Editing a minibinder against a Bacillus thuringiensis PRD domain-containing protein

Target sequence: MQYTEKVRLENLIKCEVVDPKAGELTLTFIGKLYKKYAYTLNSQKVQMLSTHMAIALTRILRKELIEQNFYEEIKTEIKSSPYLAEAKDEITWLSQKLGEEIPDHERAYLYLHYISLLQDINLRKEVTN

Starting binder: QLEELVSKKNPNKSIFEQIIEVSEELEKELDKLLDEYNYAEKHGSDTVDETIEAIKELVKLMP

A model of the two together, with the target as the first chain:
């Protein structure tokens, strides 16, 4: 069965894998994203962003550590990305709403997912020009 | 471990692309486990707790 972002998050909250605050904040973030980019969003990438964001926010709220296996490797690609400034703005907003600092390794993965989404959006814009 | 899953991807792709591909595969596994969870819960199955633990283990891999 395929799941929408909302249905998947609700199921993960029900089984206590995702914190309700993390799930609600993630849905708010996704709503803002659809408002900003509506016609260009890749729904599969948005769904992936929403799942990984909700899980990351839950780990932060629960003070759980994620393994940092690729942090140094992805930092280089993040730093060279033309989409980093927007990713930083959105993740700053997320941190402010969450009420907690986002650890560097979690932030790096969030940047990865967000930058991937923006790359897809801008590739489609270039084709339609 | 995430490192093992990524090591099985095409080494000519960037680490970004490799992690994204693994993430897509993990989402598919998550959907399967959520289907099992919903079925087990609806039918009062003894496997509900085992399925929740499987979901928790999968989520540890998700960057």

All structures and outcomes here are computed predictions, untested by experiment.

Give me a call on F16K+E27Y+V59L: keep, cut, or indifferent? Cut; predicted binding worsens. In the binder's second helix, F16 rests among the target's I74, I78, L112 and I115, and of these lysine retains only L112. Y27 trades a salt bridge to target R8 for hydrogen bonds, while third-helix L59 keeps valine's partners. Lost hydrophobic contact is a plausible cost.

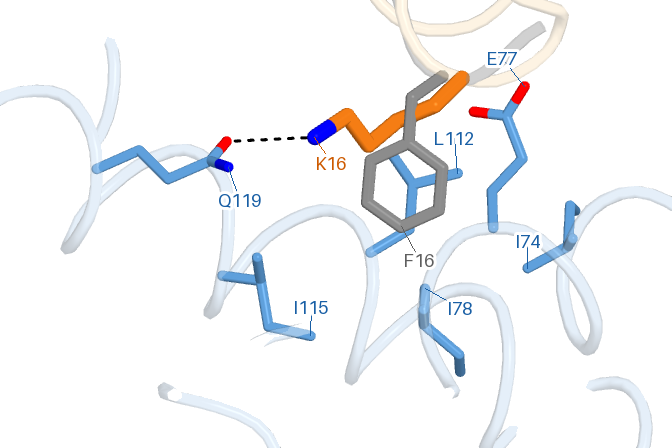
F16K beside target I74, L112 and I115, with the old side chain gray, the new one orange and target residues blue. These views use one predicted model apiece and draw its polar contacts as dashes; the text follows the consensus of the predictions, so the two can differ.

Does E3A+E27D+D31S leave binding better or worse than the running best? Neither; predicted binding is about equal. First-helix A3 still touches target F70. D27 preserves the salt bridge to target R8, and S31 replaces its own with a hydrogen bond, so one acid here may suffice.

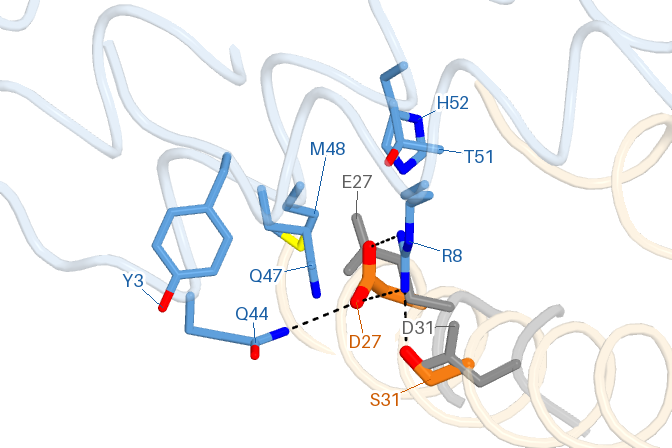
E27D+D31S near target Y3 and R8.

Hey, E27D+D31E+P63Q: good idea or bad idea for binding? Good idea; predicted affinity rises, and all three edits carry forward. Both acids still pair with target R8, and the C-terminal Q63 touches target Y109 as proline did. Binder L2 and I19 also reach that tyrosine. The fit may be subtly better, but no single edit can take the credit.

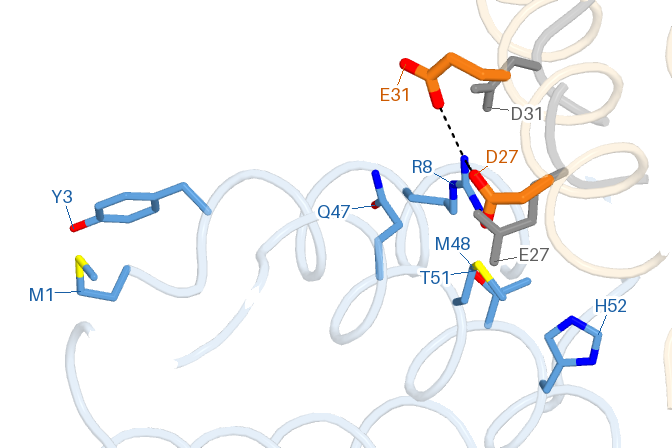
E27D+D31E around target R8 and M48.

Would I15P+E31D+Q63P make the binder better? Probably not; the prediction looks unchanged. Early in the second helix, P15 loses isoleucine's contact with target F70. The restored D31 and P63 still meet target R8 and Y109, so these positions seem to have some latitude.

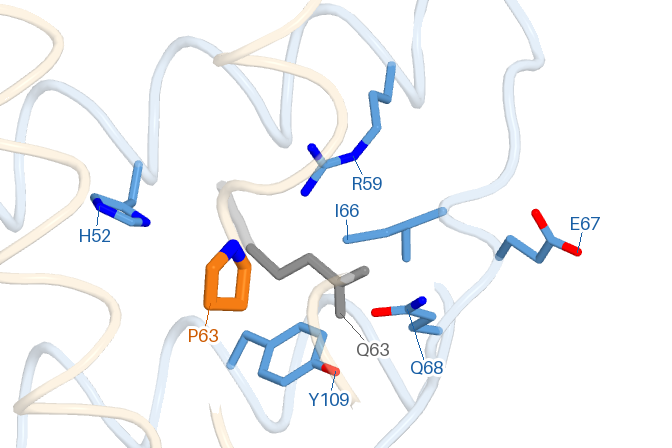
Q63P near target H52 and Y109.

Where does the I19T+E24P+L30P variant land relative to the running best? Far below it in the prediction, with no reliable bound arrangement. Previously, I19 lay against the target's I74, Y109 and L112, E24 paired with its K45, and L30 touched its R8. Prolines inside the second helix probably disrupt its backbone hydrogen bonding, and threonine offers less hydrophobic surface.

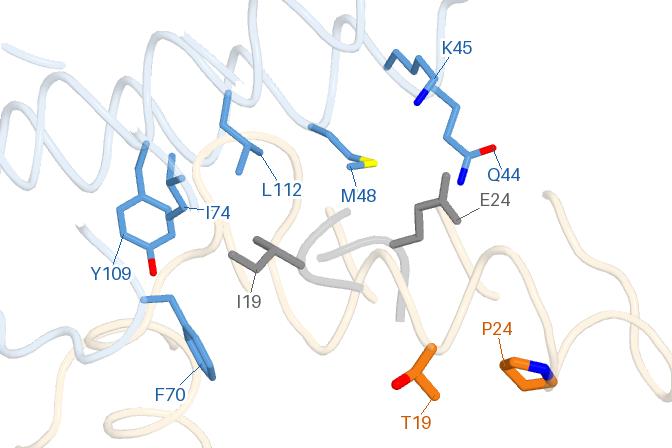
I19T+E24P laid onto the earlier design's pose, near target K45, M48 and L112.

What's the call on I15K+I52K: keep, cut, or indifferent? Keep; predicted binding improves, and both lysines join the running best. K15 retains isoleucine's contacts with target F70 and E73. Third-helix K52 still touches target C15 and adds a salt bridge to E16 beside it. Lysine's hydrocarbon stem and positive tip plausibly suit both spots, each bordered by a target acid.

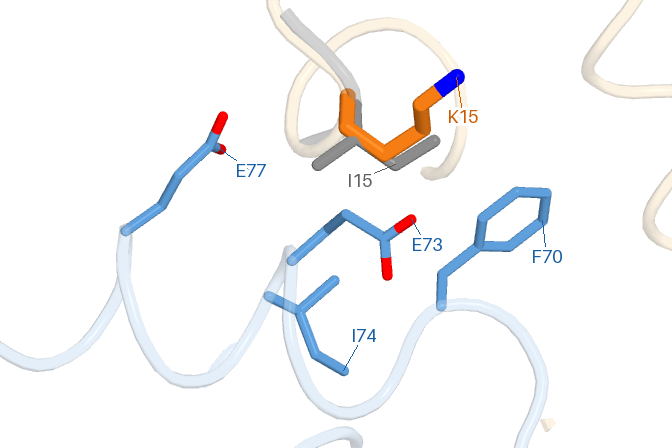
I15K beside target F70 and E73.

Tell me whether S23V+E41R+Q63S leaves binding better or worse than the running best. Worse, by prediction. Second-helix V23 adds contacts with target H52 and H113, but R41 turns a salt bridge with target K14 into a meeting of positive charges. S63 reaches target R59 while losing glutamine's hydrogen bonds to the target's Y109 and E67 backbone. Either loss could outweigh the gain.

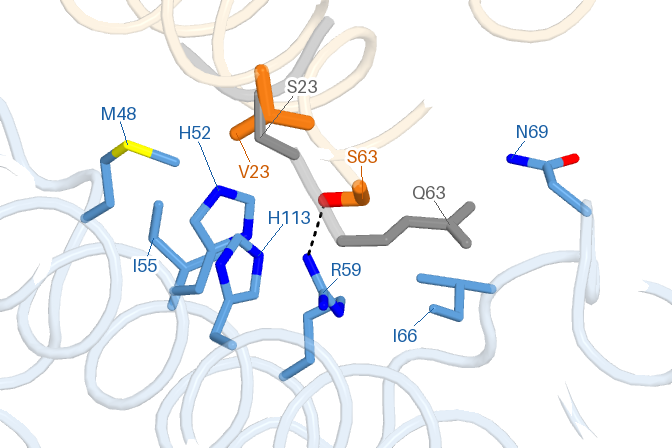
Q63S+S23V near target M48, H52 and R59.

Is E3Q+F16L+I55Y a good idea or a bad idea for binding? Bad idea; predicted binding drops sharply. Q3 still meets target F70, and third-helix Y55 still meets target C15 and V17. L16, however, loses the aromatic ring's reach to target I115 and S116. An underfilled patch may be responsible, though tyrosine's bulk could also contribute.

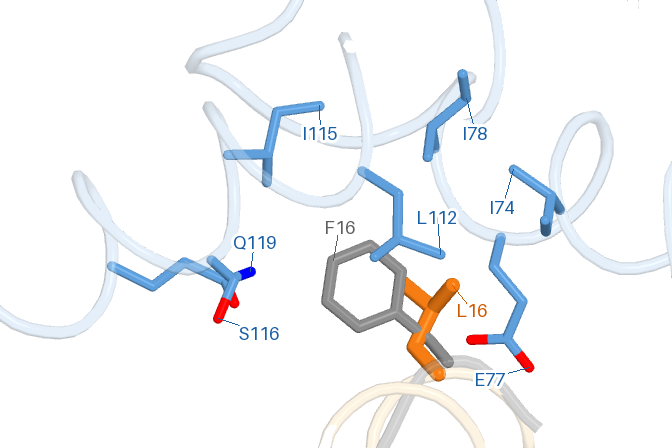
F16L among target L112, I115 and S116.

Would K28E+L30W improve the binder? Probably not; it is predicted to be much worse. Second-helix position 28 only grazes target Q44 with either charge. W30 keeps leucine's contacts with target R8 and L12 and extends to the target's T51 and I55. The large ring may crowd this site, though the contacts alone don't explain the drop.

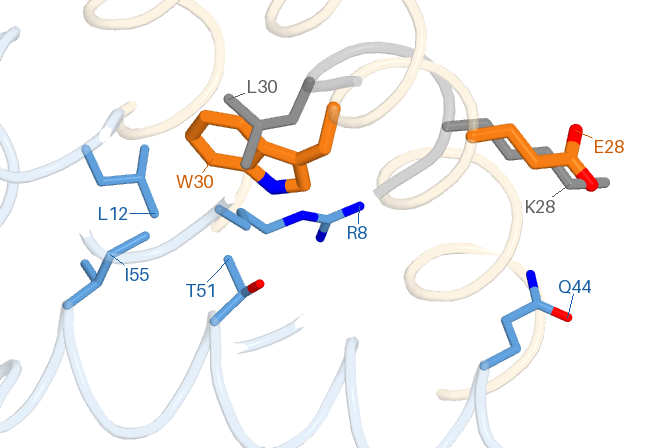
L30W+K28E near target L12, Q44 and T51.

Where does E3Q+N38Y+K52G land against the running best? Below it, as modelled. Q3 adds contact with target Q68, and second-helix Y38 settles against target N11, which asparagine only brushed. G52 gives up the salt bridge to target E16 and most contact with its C15. That loss, along with glycine's tendency to loosen helices, is a likely cause.

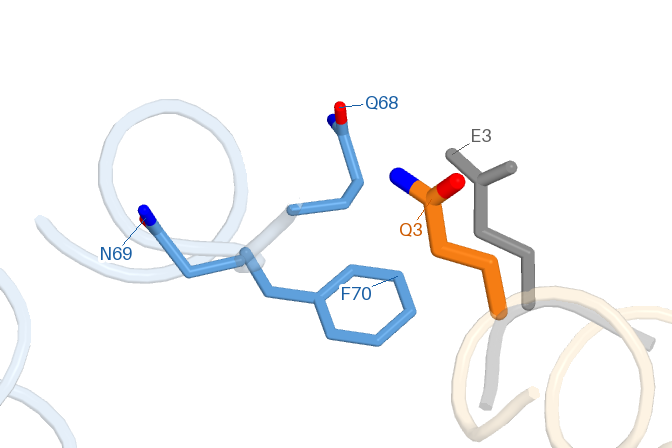
E3Q beside target Q68, N69 and F70.

Give me a call on I20T+L30D+K56I: keep, cut, or indifferent? Cut; predicted binding worsens greatly. Second-helix T20 largely loses isoleucine's hold on target L112 and S116, and third-helix I56 draws away from target V17. D30 leaves target L12 and pairs with R8, while binder E31 loses its bridge to that arginine. Polar side chains seem poor substitutes at these hydrophobic contacts.

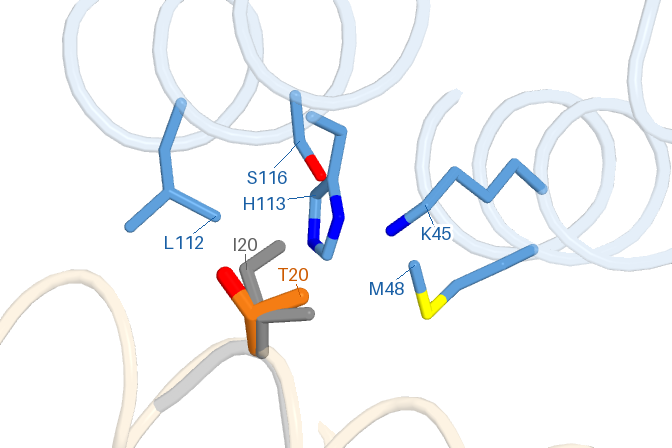
I20T near target L112 and S116.

Does E24K+Q63E leave binding better or worse than the running best? Worse, the prediction says. K24 still touches target M48 but cannot pair with the positive K45 nearby. E63 gains a salt bridge to target R59, yet loses glutamine's hydrogen bonds and approaches the target's negative E106. Both edits plausibly bring a charge mismatch.

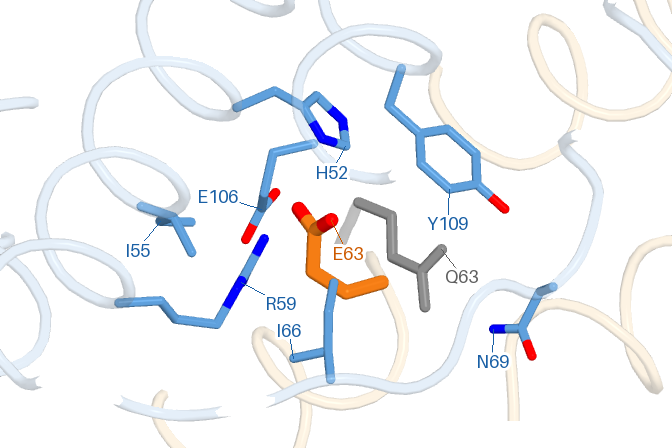
Q63E near target R59, E106 and Y109.

Hey, L30F+V59Y: good idea or bad idea? Bad idea; predicted binding falls. F30 leaves target R8 and reaches the target's T51 and I55, while Y59 adds hydrogen bonds to target R62 and E64. Meanwhile, binder I55 and K56 lose target V17, suggesting that the larger rings nudge the third helix out of place.

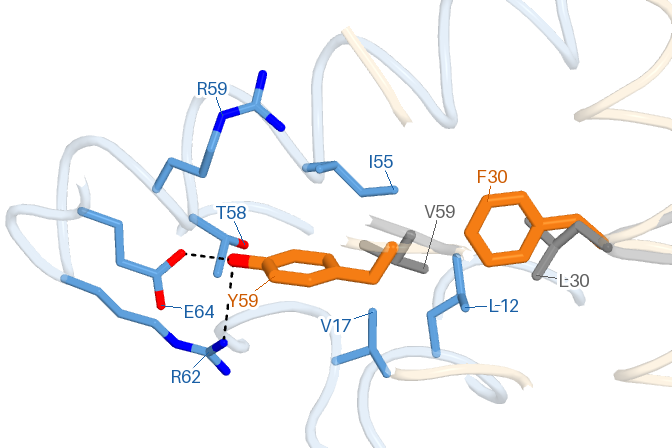
V59Y+L30F around target L12, V17, I55 and E64.

Would F16I+E24M+L30H make the binder better? Probably not; it looks far worse in the prediction. I16 touches target I74 but misses I115 and S116. M24 forfeits the salt bridge to target K45, and H30 keeps target L12 but loses R8. These second-helix losses may add up, and their shares cannot be separated.

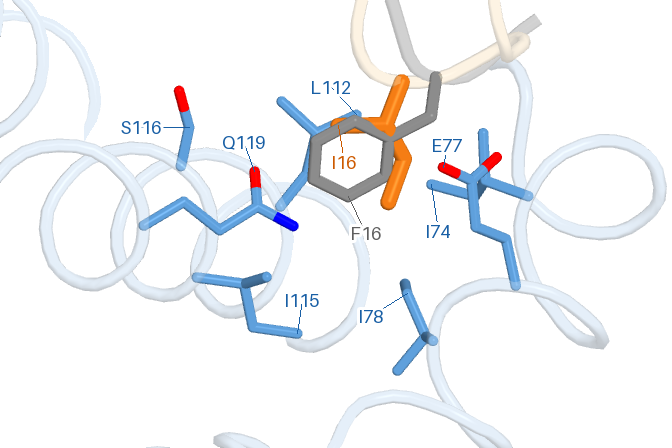
F16I among target I74, L112 and I115.

Where does the L2Y+E3R+E31G variant land relative to the running best? On par in predicted binding, so it is not adopted. In the first helix, Y2 adds contacts with target F70 and Y109, and R3 hydrogen-bonds to target N69. G31 drops its salt bridge to target R8. Gains and losses may cancel, or these positions may matter little.

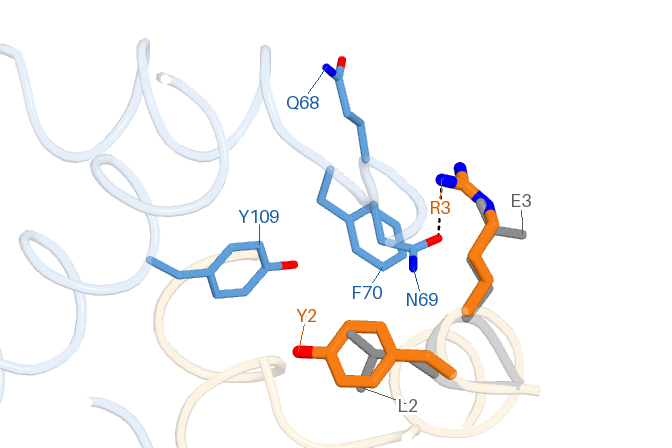
L2Y+E3R beside target N69, F70 and Y109.

Keep, cut, or indifferent on I20L+V59F? Cut; predicted binding weakens. L20 meets target L112 and S116 just as isoleucine did, and F59 adds target L12 and V18 to valine's contacts. Elsewhere, binder F16 loses target S116 and binder E24 loses its bridge to target K45, hinting that the changed shapes shift the fit.

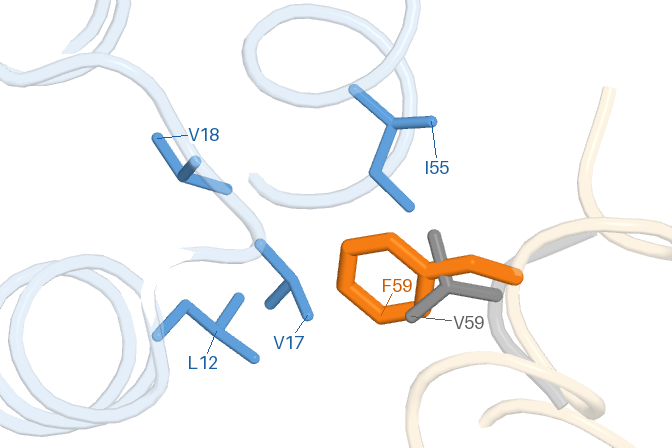
V59F among target L12, V17, V18 and I55.

The best design overall carries I15K+E27D+D31E+I52K+P63Q and is predicted to bind far better than the start, with a confidently modelled interface.

Final binder: QLEELVSKKNPNKSKFEQIIEVSEELDKELEKLLDEYNYAEKHGSDTVDETKEAIKELVKLMQ

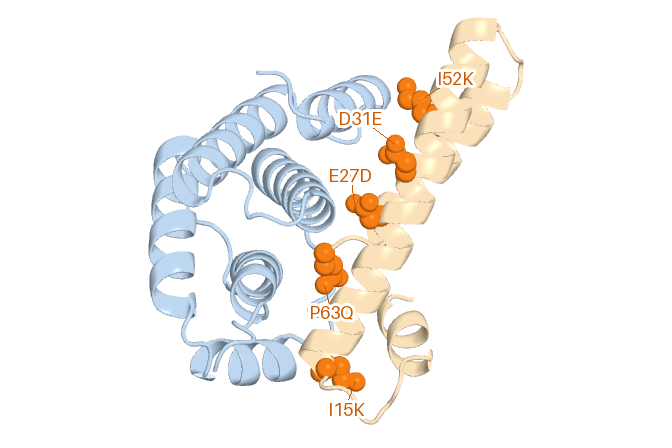
The final complex, with the target pale blue, the binder pale orange and side chains that differ from the start as orange spheres.

So what does this target want? The predictions favor an unbroken second helix with well-fitted hydrophobic side chains: aromatic F16 against target L112 and I115, I19 and I20 around target L112, and L30 against target L12. In the third helix, they favor compact V59 beside target V17. Every variant replacing one of these fares worse, though always with other edits present.

They also favor complementary charges, with binder E24, D27 and E41 facing target K45, R8 and K14, and binder K52 facing target E16. Lysine suits binder position 15, and neutral Q63 can hydrogen-bond to target Y109. Binder positions 2, 3 and 31 appear more forgiving. The changes to avoid, on these predictions, are mid-helix prolines, like charges facing each other, polar replacements at positions 16, 19, 20 and 30, and large rings at 30 or 59, even when they touch more of the target.